Student: The target is dihydrofolate reductase from Loigolactobacillus: MALKQLAYIWAEDQAHTIGLNGQLPWHLPADMHYFKTTTQDNLVIMGRRTFASFGGRPLPQRVNIVLTHQMDFKAPENVIVCHTKADVLQTAAQYPDQIPFIIGGATLYELFKQDVQLLYVTRIQTRVTGDTKMPALDWTAFQLQQQQTYLADDKNRYAYTFECYQRK

The starting minibinder is: SPGVNVSLGPETFDHPEIQDLFSRLVAAATRQYEAKRRGASGEEIEAIRAEIRALIAQLRELNRRNGFTHLNPTLDRLEKL

Here is the predicted structure of the unmutated complex.
Amino acid sequence: MALKQLAYIWAEDQAHTIGLNGQLPWHLPADMHYFKTTTQDNLVIMGRRTFASFGGRPLPQRVNIVLTHQMDFKAPENVIVCHTKADVLQTAAQYPDQIPFIIGGATLYELFKQDVQLLYVTRIQTRVTGDTKMPALDWTAFQLQQQQTYLADDKNRYAYTFECYQRK
Amino acid sequence: SPGVNVSLGPETFDHPEIQDLFSRLVAAATRQYEAKRRGASGEEIEAIRAEIRALIAQLRELNRRNGFTHLNPTLDRLEKL
Repeated sequence: MALKQLAYIWAEDQAHTIGLNGQLPWHLPADMHYFKTTTQDNLVIMGRRTFASFGGRPLPQRVNIVLTHQMDFKAPENVIVCHTKADVLQTAAQYPDQIPFIIGGATLYELFKQDVQLLYVTRIQTRVTGDTKMPALDWTAFQLQQQQTYLADDKNRYAYTFECYQRK
Repeated sequence: SPGVNVSLGPETFDHPEIQDLFSRLVAAATRQYEAKRRGASGEEIEAIRAEIRALIAQLRELNRRNGFTHLNPTLDRLEKL
């Protein structure tokens, strides 16, 4: 079952770093706001470790799906638990007017890379120490659709560019 | 609203040389901001500004060649920073 709008959303530094010890290795309020507004009223799909990074609580105003191999995983009643890629795709198909966003971690980005149709990447103008990188994607299969660049300021230490790509 | 928006338009998305030069310009502007914040010497800041001016000159030429001179106000803002 193929989803017409399966999307990735992530932020990365110049070396494709996306995490350190289960957390973002930067504080960038503009990107946090962009993430919220882009995913709001849609689906968010995450692994167990990413769910834990939000304190084990669902993101408000979004349908939350956690994909885990742990069959005894306990989640709040308003969190949908899936155990396979097929479960995730079937569940997302029940929300045809909403965009299903994969929000991490790296294992989920790897798992869905042949299915993803939309890429929402924030490119952060820095190089940080991290332990997790974004898996390789075939960028030649995608076309840039939107690009908005912002300079660093008092609240956002680094320059950042929001990009959206669509699979050709 | 986030910081200063310096985006180019979608007409540049299929022009790799414009995209590359603009990415380098944003990186140089970031280095200038960081240098000013840590109190770097005027000599160091001027070296970065010279790089910015050179990148802007190349982008203005490409904008002229491609009919994108309506995008030059974005470059004007970056030059004044």

Every structure and outcome here comes from computation, and none from experiment.

Does Tyr33→Phe favour or disfavour binding?

Tutor: The binder's Tyr33, in helix 1, rests against target Ala152 and Asp153 and hydrogen-bonds to the Asp153 backbone. The replacement is predicted to do neither, so the starting design stays. Phe keeps the packing without the hydrogen bond, suggesting that the ring matters more than its hydroxyl.

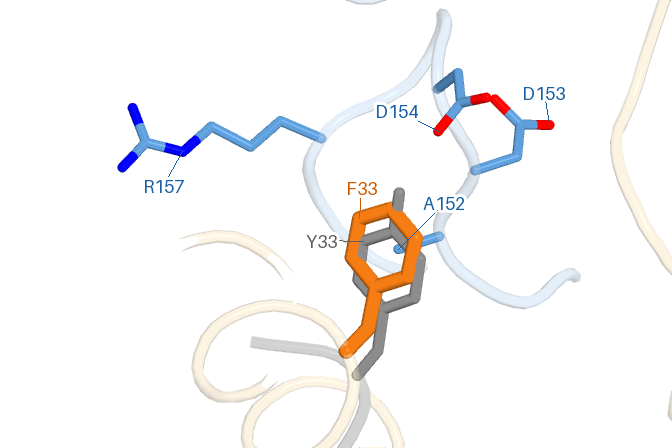
Tyr33→Phe beside target Ala152, Asp153, Asp154 and Arg157, with the old side chain gray, the new one orange and target residues blue. Only one of the repeated predictions is pictured each time, with dashes for its possible hydrogen bonds; only those that persist from model to model count as bonds in the text.

Student: Would Ser7→Trp/Thr30→Phe/Tyr33→Phe be a gain or a loss?

Tutor: Besides Tyr33, this alters Ser7 in the binder's opening loop, which touches target Gln148 and hydrogen-bonds to the Thr149 backbone, and Thr30 in helix 1, which grazes target Gln125 and Ala159. A large predicted loss, with no reliable placement on the target. Phe33 was tolerated alone, so one or both of the other bulky rings probably crowd the interface.

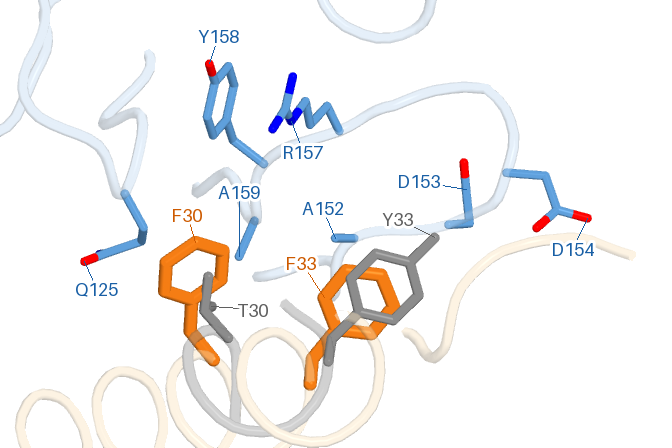
Tyr33→Phe and Thr30→Phe near target Gln125, Ala152, Asp153 and Ala159.

Student: Is binding preserved, improved or reduced following Val4→Ala/Ser7→Thr/Phe13→Ser/Arg37→Tyr?

Tutor: In the binder, Val4 pairs its backbone with target Leu151, Ser7 meets target Gln148 and Thr149, Phe13 covers the target strand from Leu144 to Gln147, and Arg37 sits near the like-charged target Arg157. Predicted binding is greatly reduced, and the binding mode becomes uncertain. Losing Phe13's broad ring is a plausible cause, though it is not isolated.

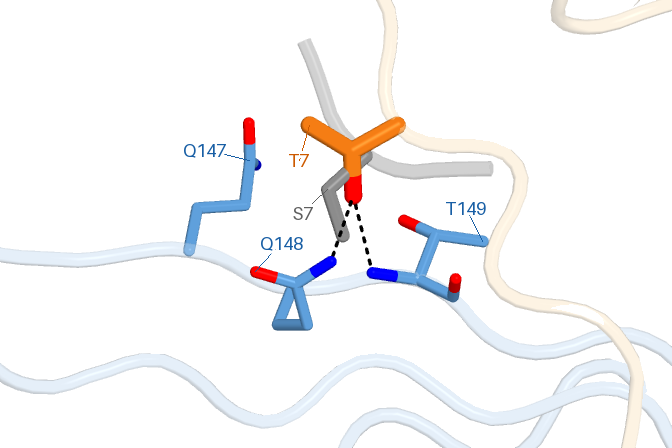
Ser7→Thr beside target Gln147, Gln148 and Thr149.

Student: Does Leu81→Phe impair binding?

Tutor: Leu81, the binder's last residue, leans on target Leu151. No, predicted binding improves, making this the best design so far. Phe keeps that contact, and binder Thr30 settles against target Gln125. The larger side chain may cover the hydrophobic leucine more fully.

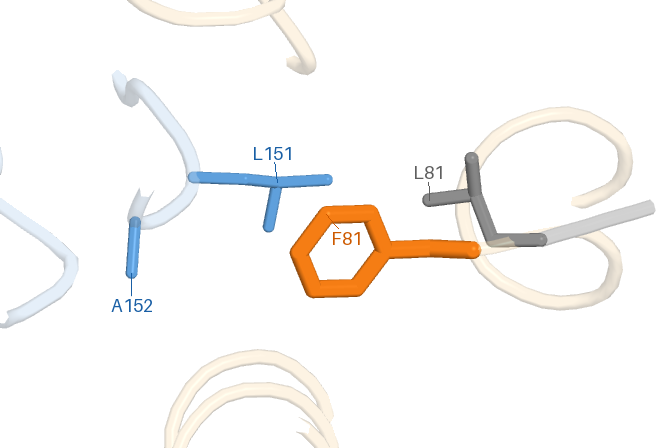
Leu81→Phe beside target Leu151 and Ala152.

Student: Tell me whether Phe13→Met/Ser23→Ala/Phe81→Gln gains or loses affinity.

Tutor: Binder Phe13 covers target Leu144 through Gln147, Ser23 in helix 1 skims target Gln125, and Phe81 meets target Leu151. The mutant loses much of its predicted affinity and has no dependable docking position. Flexible Met may substitute poorly for a flat ring, and polar Gln may suit Leu151 badly.

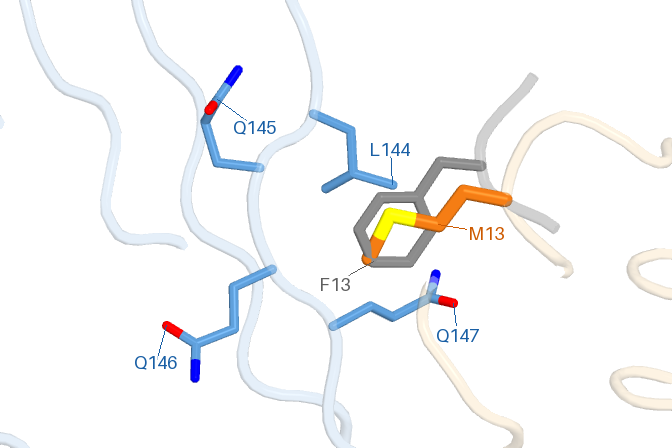
Phe13→Met beside target Leu144, Gln145, Gln146 and Gln147.

Student: Should Pro2→Tyr/Ser7→Tyr/Tyr33→His/Leu78→Val be considered a downgrade from the best design so far?

Tutor: Binder Pro2 now only brushes target Ala30, Asp153 and Tyr160. Ser7 hydrogen-bonds to target Gln148 and Thr149, Tyr33 to target Asp153 and Asp154, and Leu78 in helix 3 presses on target Leu151. Yes, a large predicted downgrade. Tyr2 reaches the target's Ala30, His33, Tyr150 and Phe162, but binder positions 7 and 33 lose their hydrogen bonds, as does Asn5 with target Tyr150. Val78 hardly reaches Leu151. Those losses apparently outweigh the added packing.

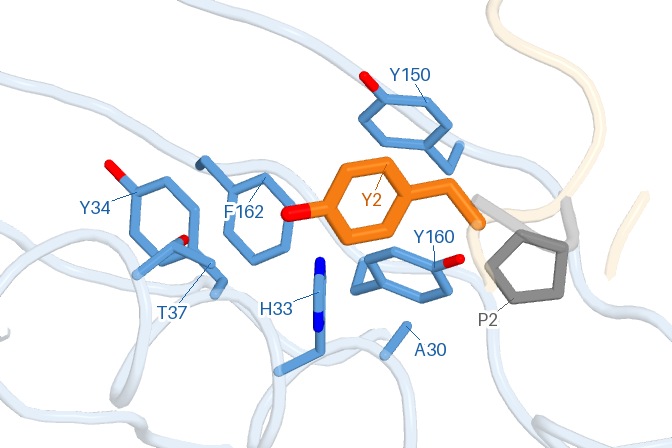
Pro2→Tyr among target Ala30, His33, Tyr150, Tyr160 and Phe162.

Student: Comment on whether Gln19→Pro/Glu34→Arg/Arg37→His favours or disfavours binding.

Tutor: All lie in the binder's helix 1. Gln19 hydrogen-bonds to target Gln147, Glu34 forms a salt bridge with target Arg157, and Arg37 lies near that same arginine. The mutant is predicted to strongly disfavour binding, leaving no trustworthy complex. Proline could disturb the helix, and Arg34 could turn attraction into repulsion.

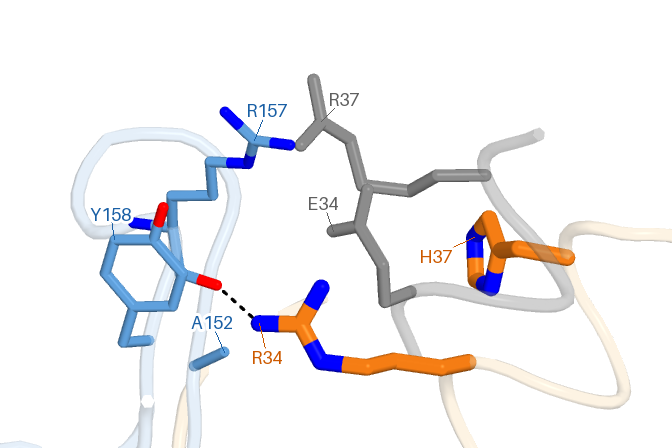
Glu34→Arg and Arg37→His near target Ala152, Arg157 and Tyr158.

Student: Would Val4→Pro/Phe13→Glu/Tyr33→His be a gain or a loss?

Tutor: Binder Val4 pairs with the target's Leu151 backbone, Phe13 lies across its Leu144 to Gln147 stretch, and Tyr33 engages its Ala152 to Asp154 loop. A large predicted loss, without a clear bound arrangement. Proline lacks an amide hydrogen for backbone pairing, and Glu puts a charge where a hydrophobic ring sat. Either might contribute.

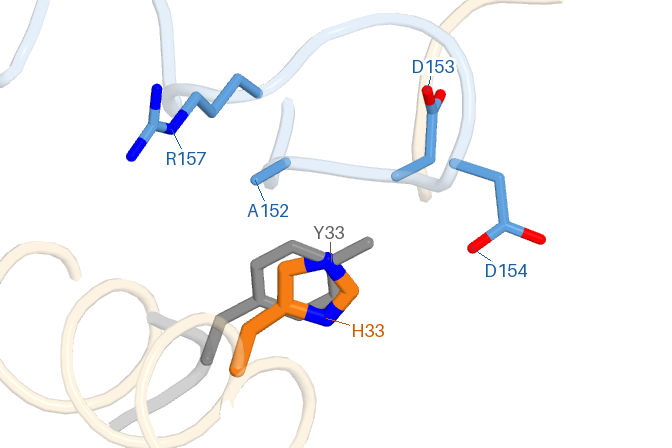
Tyr33→His beside target Ala152, Asp153, Asp154 and Arg157.

Student: Is binding preserved, improved or reduced with Thr30→Val/Tyr33→Ile/Phe81→Leu?

Tutor: Binder Thr30 touches target Gln125, Tyr33 holds target Ala152 through Asp154, and Phe81 touches target Leu151. Predicted binding is sharply reduced. Val30 and Leu81 keep their partners, but Ile33 makes no lasting contact. Binder Arg37 gains a hydrogen bond to the target's Arg157 backbone, while Asn5 loses its bond to target Tyr150 and Phe22 leaves target Thr149. Branched Ile may be unable to stand in for a ring.

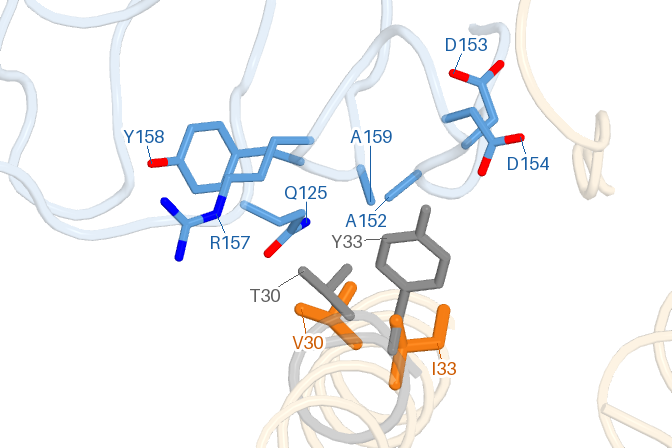
Tyr33→Ile and Thr30→Val near target Gln125, Ala152, Asp153 and Ala159.

Student: Does Pro2→Gln/Val4→Met/Thr30→Asn/Phe81→Leu impair binding?

Tutor: Binder Pro2 makes only glancing contacts, Val4 pairs with the target's Leu151 backbone, Thr30 touches target Gln125, and Phe81 meets Leu151. No, predicted binding improves, and this becomes the best design so far. Gln2 lies against target Tyr150. Met4 keeps the pairing and adds side-chain contact with Leu151, perhaps compensating as Leu81 draws back. Asn30 nestles against target Gln125 and Ala159 and hydrogen-bonds to their backbones, which suits its amide. Binder Ser1 also bonds to target Asn156, though Tyr33 loses its bond to the Asp154 backbone. No replacement can be credited alone.

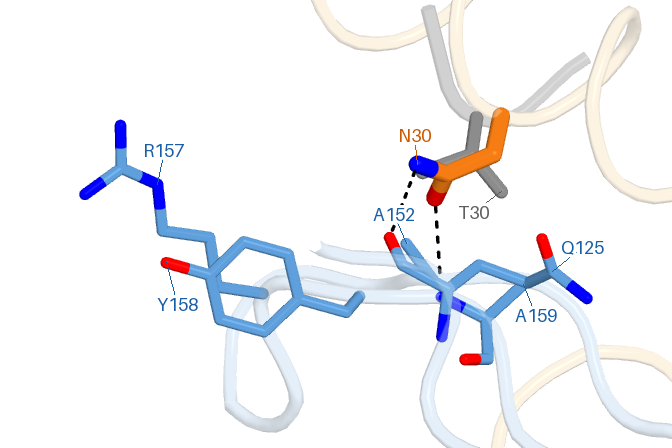
Thr30→Asn among target Gln125, Arg157, Tyr158 and Ala159.

Student: Does Gln2→Pro/Asn30→Thr/Asn66→His/Thr74→Pro gain or lose affinity?

Tutor: Binder Gln2 touches target Tyr150 and Asn30 bonds to target Gln125 and Ala159, whereas Asn66 in helix 2 and Thr74 in helix 3 have no stable target contact. It loses predicted affinity. Pro2 and Thr30 only skim the target, Ser1's bond to target Asn156 disappears, and His66 and Pro74 stay clear. This supports a role for Gln2 or Asn30, although proline might also strain helix 3.

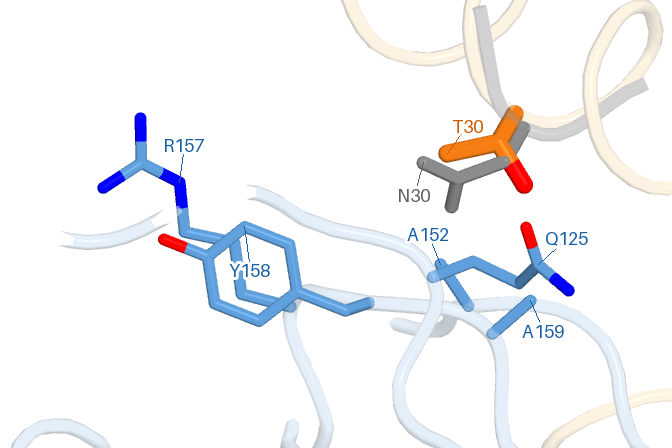
Asn30→Thr among target Gln125, Arg157, Tyr158 and Ala159.

Student: Would Tyr33→Phe alone be a downgrade from the best design so far?

Tutor: Here binder Tyr33 rests on target Ala152 and Asp153, bonding to the latter's backbone. No, it is predicted to be essentially a lateral move, and is not carried forward. Phe retains the packing, so the hydroxyl again seems dispensable.

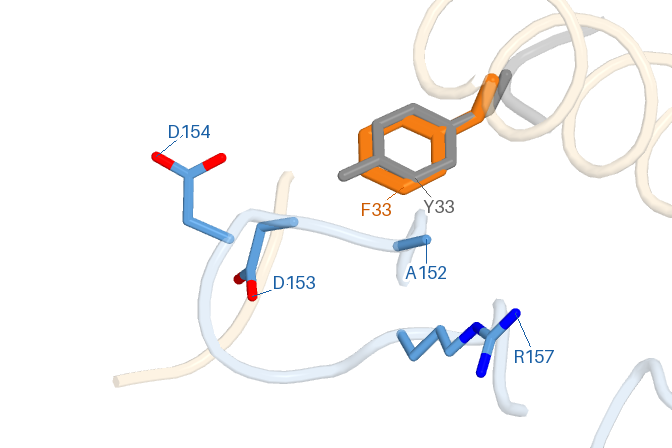
Tyr33→Phe beside target Ala152, Asp153, Asp154 and Arg157.

Student: Does Val6→Trp favour or disfavour binding?

Tutor: Val6, in the binder's opening loop, pairs its backbone with target Thr149 and tucks against Thr149 and Leu151. The replacement is predicted to disfavour binding. Trp keeps those contacts, and binder Asn5 and Ser7 gain others along target Gln147 to Thr149. However, Ser1 and Gly3 lose their backbone hydrogen bonds to target Asn156, Asp153 and Tyr160. The bulky ring probably shifts the loop and loosens its tip.

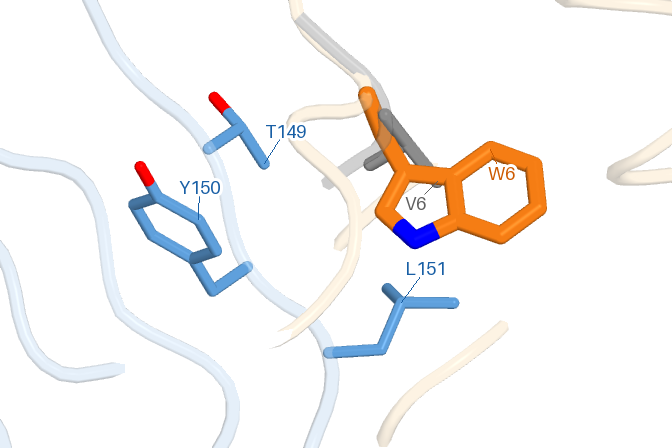
Val6→Trp beside target Thr149, Tyr150 and Leu151.

Student: Would Leu78→Arg be a gain or a loss?

Tutor: Binder Leu78 sits against target Leu151. A large predicted loss, with no convincing pose. Since this is the only replacement, the position evidently matters. A long, charged side chain likely disrupts the hydrophobic packing around Leu151, or within the binder itself.

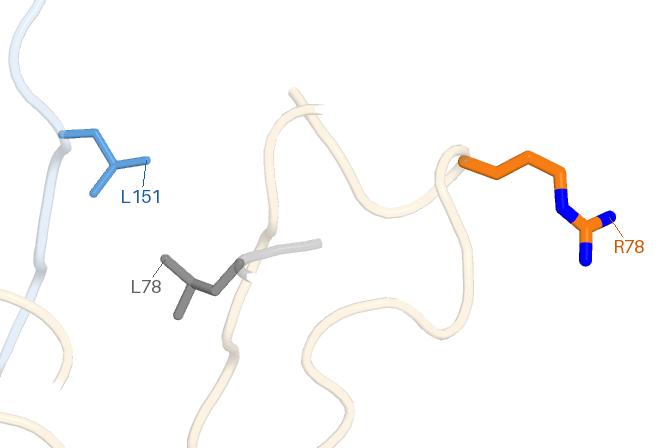
Leu78→Arg beside target Leu151, with the mutant laid onto the earlier design's pose.

Student: Is binding preserved, improved or reduced following Ser7→Thr/Tyr33→Phe/Glu34→His?

Tutor: Binder Ser7 bonds to target Gln148 and Thr149, Tyr33 rests on target Ala152 and Asp153, and Glu34 pairs its charge with target Arg157. Predicted binding is improved, giving a new best design so far. Thr7 keeps the Gln148 packing and the Thr149 backbone bond, though it and binder Asn5 no longer hydrogen-bond to Gln148. Phe33 keeps its packing. His34 lies against target Arg157 and Tyr158 and bonds to the Arg157 backbone, while binder Arg37 gains a salt bridge with target Asp154. Phe33 was neutral alone, so the benefit probably involves His34 or Thr7.

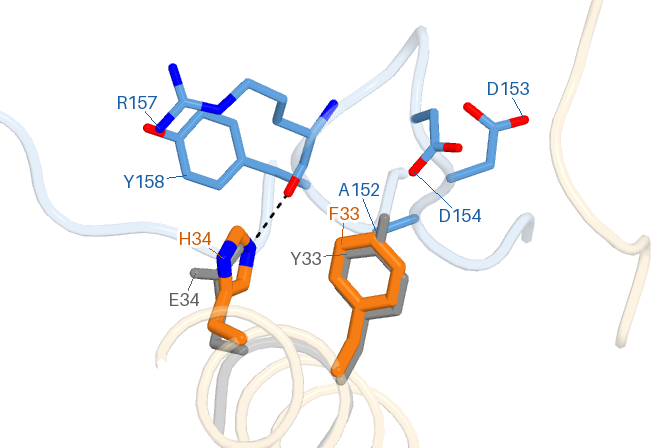
Tyr33→Phe and Glu34→His near target Ala152, Asp153, Asp154, Arg157 and Tyr158.

Student: Does Phe22→His/Ser23→Gln/Ala29→Glu/Leu78→Phe impair binding?

Tutor: In helix 1, binder Phe22 contacts target Thr149, while Ser23 and Ala29 graze target Gln125 and Leu151, respectively. Leu78 also meets Leu151. Yes, predicted binding is severely impaired, and the binder cannot be placed reliably. Polar His22, charged Glu29 or bulkier Phe78 could each upset this largely hydrophobic patch.

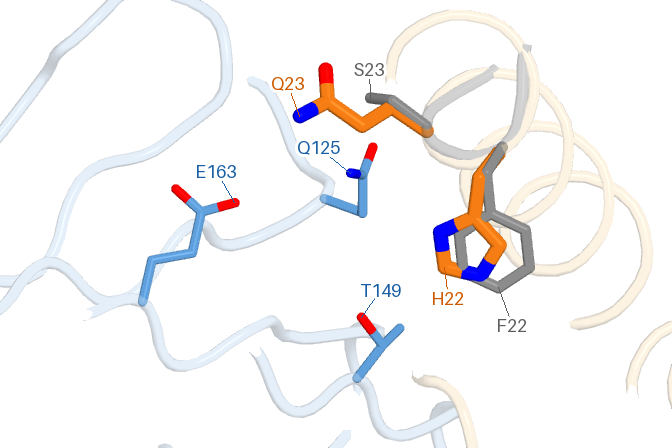
Phe22→His and Ser23→Gln near target Gln125, Thr149 and Glu163, with the mutant laid onto the earlier design's pose.

Student: Tell me whether Gln2→Arg/Phe13→Glu/Gln32→Leu/Leu81→Gln gains or loses affinity.

Tutor: Binder Gln2 touches target Tyr150, Phe13 spans target Leu144 to Gln147, Gln32 has no persistent target contact, and Leu81 brushes target Leu151. Predicted affinity falls steeply. Arg2 bonds to Tyr150 and reaches target Phe162, but Glu13 retains only Leu144, and neither Leu32 nor Gln81 holds a contact. Binder Gln19, Phe22 and Asn30 also lose interactions with target Gln147, Thr149 and Gln125, respectively. Removing Phe13's ring may loosen that whole side.

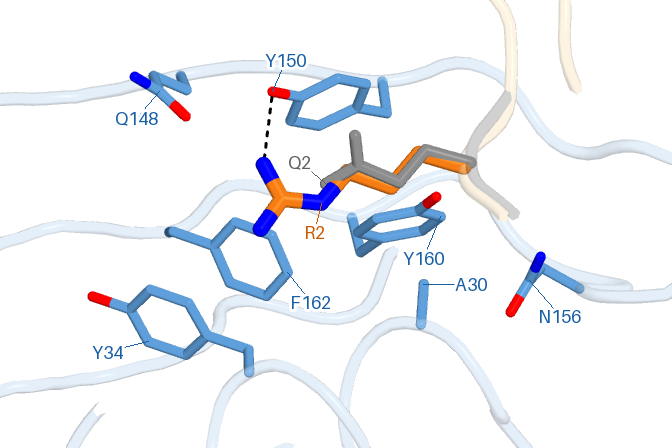
Gln2→Arg among target Tyr150, Asn156, Tyr160 and Phe162.

Student: Which design is best overall, and what does this target want?

Tutor: Relative to the start, the best carries Pro2→Gln/Val4→Met/Ser7→Thr/Thr30→Asn/Tyr33→Phe/Glu34→His, and is predicted to bind far better, with a confidently modelled interface: SQGMNVTLGPETFDHPEIQDLFSRLVAAANRQFHAKRRGASGEEIEAIRAEIRALIAQLRELNRRNGFTHLNPTLDRLEKL

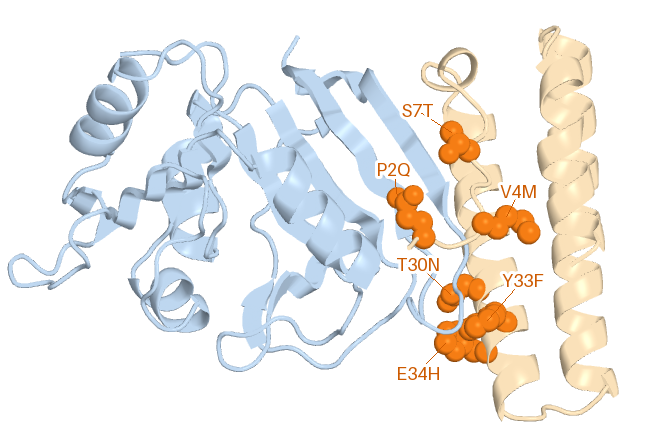
The final complex, with the target pale blue, the binder pale orange and side chains that differ from the start as orange spheres.

Tutor: The predictions favour a binder loop paired with the target's strand edge, with positions 4 and 6 bonding to the backbones of target Leu151 and Thr149, and Ser1 and Gly3 securing the tip. They favour hydrophobic Met4, compact Val6 and Leu78 around target Leu151, Phe22 and Val26 against target Thr149, and small Ser or Thr at 7. Binder position 13 appears to need a broad ring over target Leu144 to Gln147, and position 33 a Phe or Tyr against target Ala152 and Asp153.

Around that core, they favour polar partners: Gln2 on target Tyr150, Gln19 at Gln147, Asn30 and His34 bonding to exposed target backbone, and Arg37 facing Asp154, although none was tested alone.

The clearest things to avoid are Trp at binder position 6 and Arg at 78. Combined replacements also caution against removing Phe13, using His or Ile at 33, adding large rings at 7 or 30, and putting proline in the paired loop or the helices.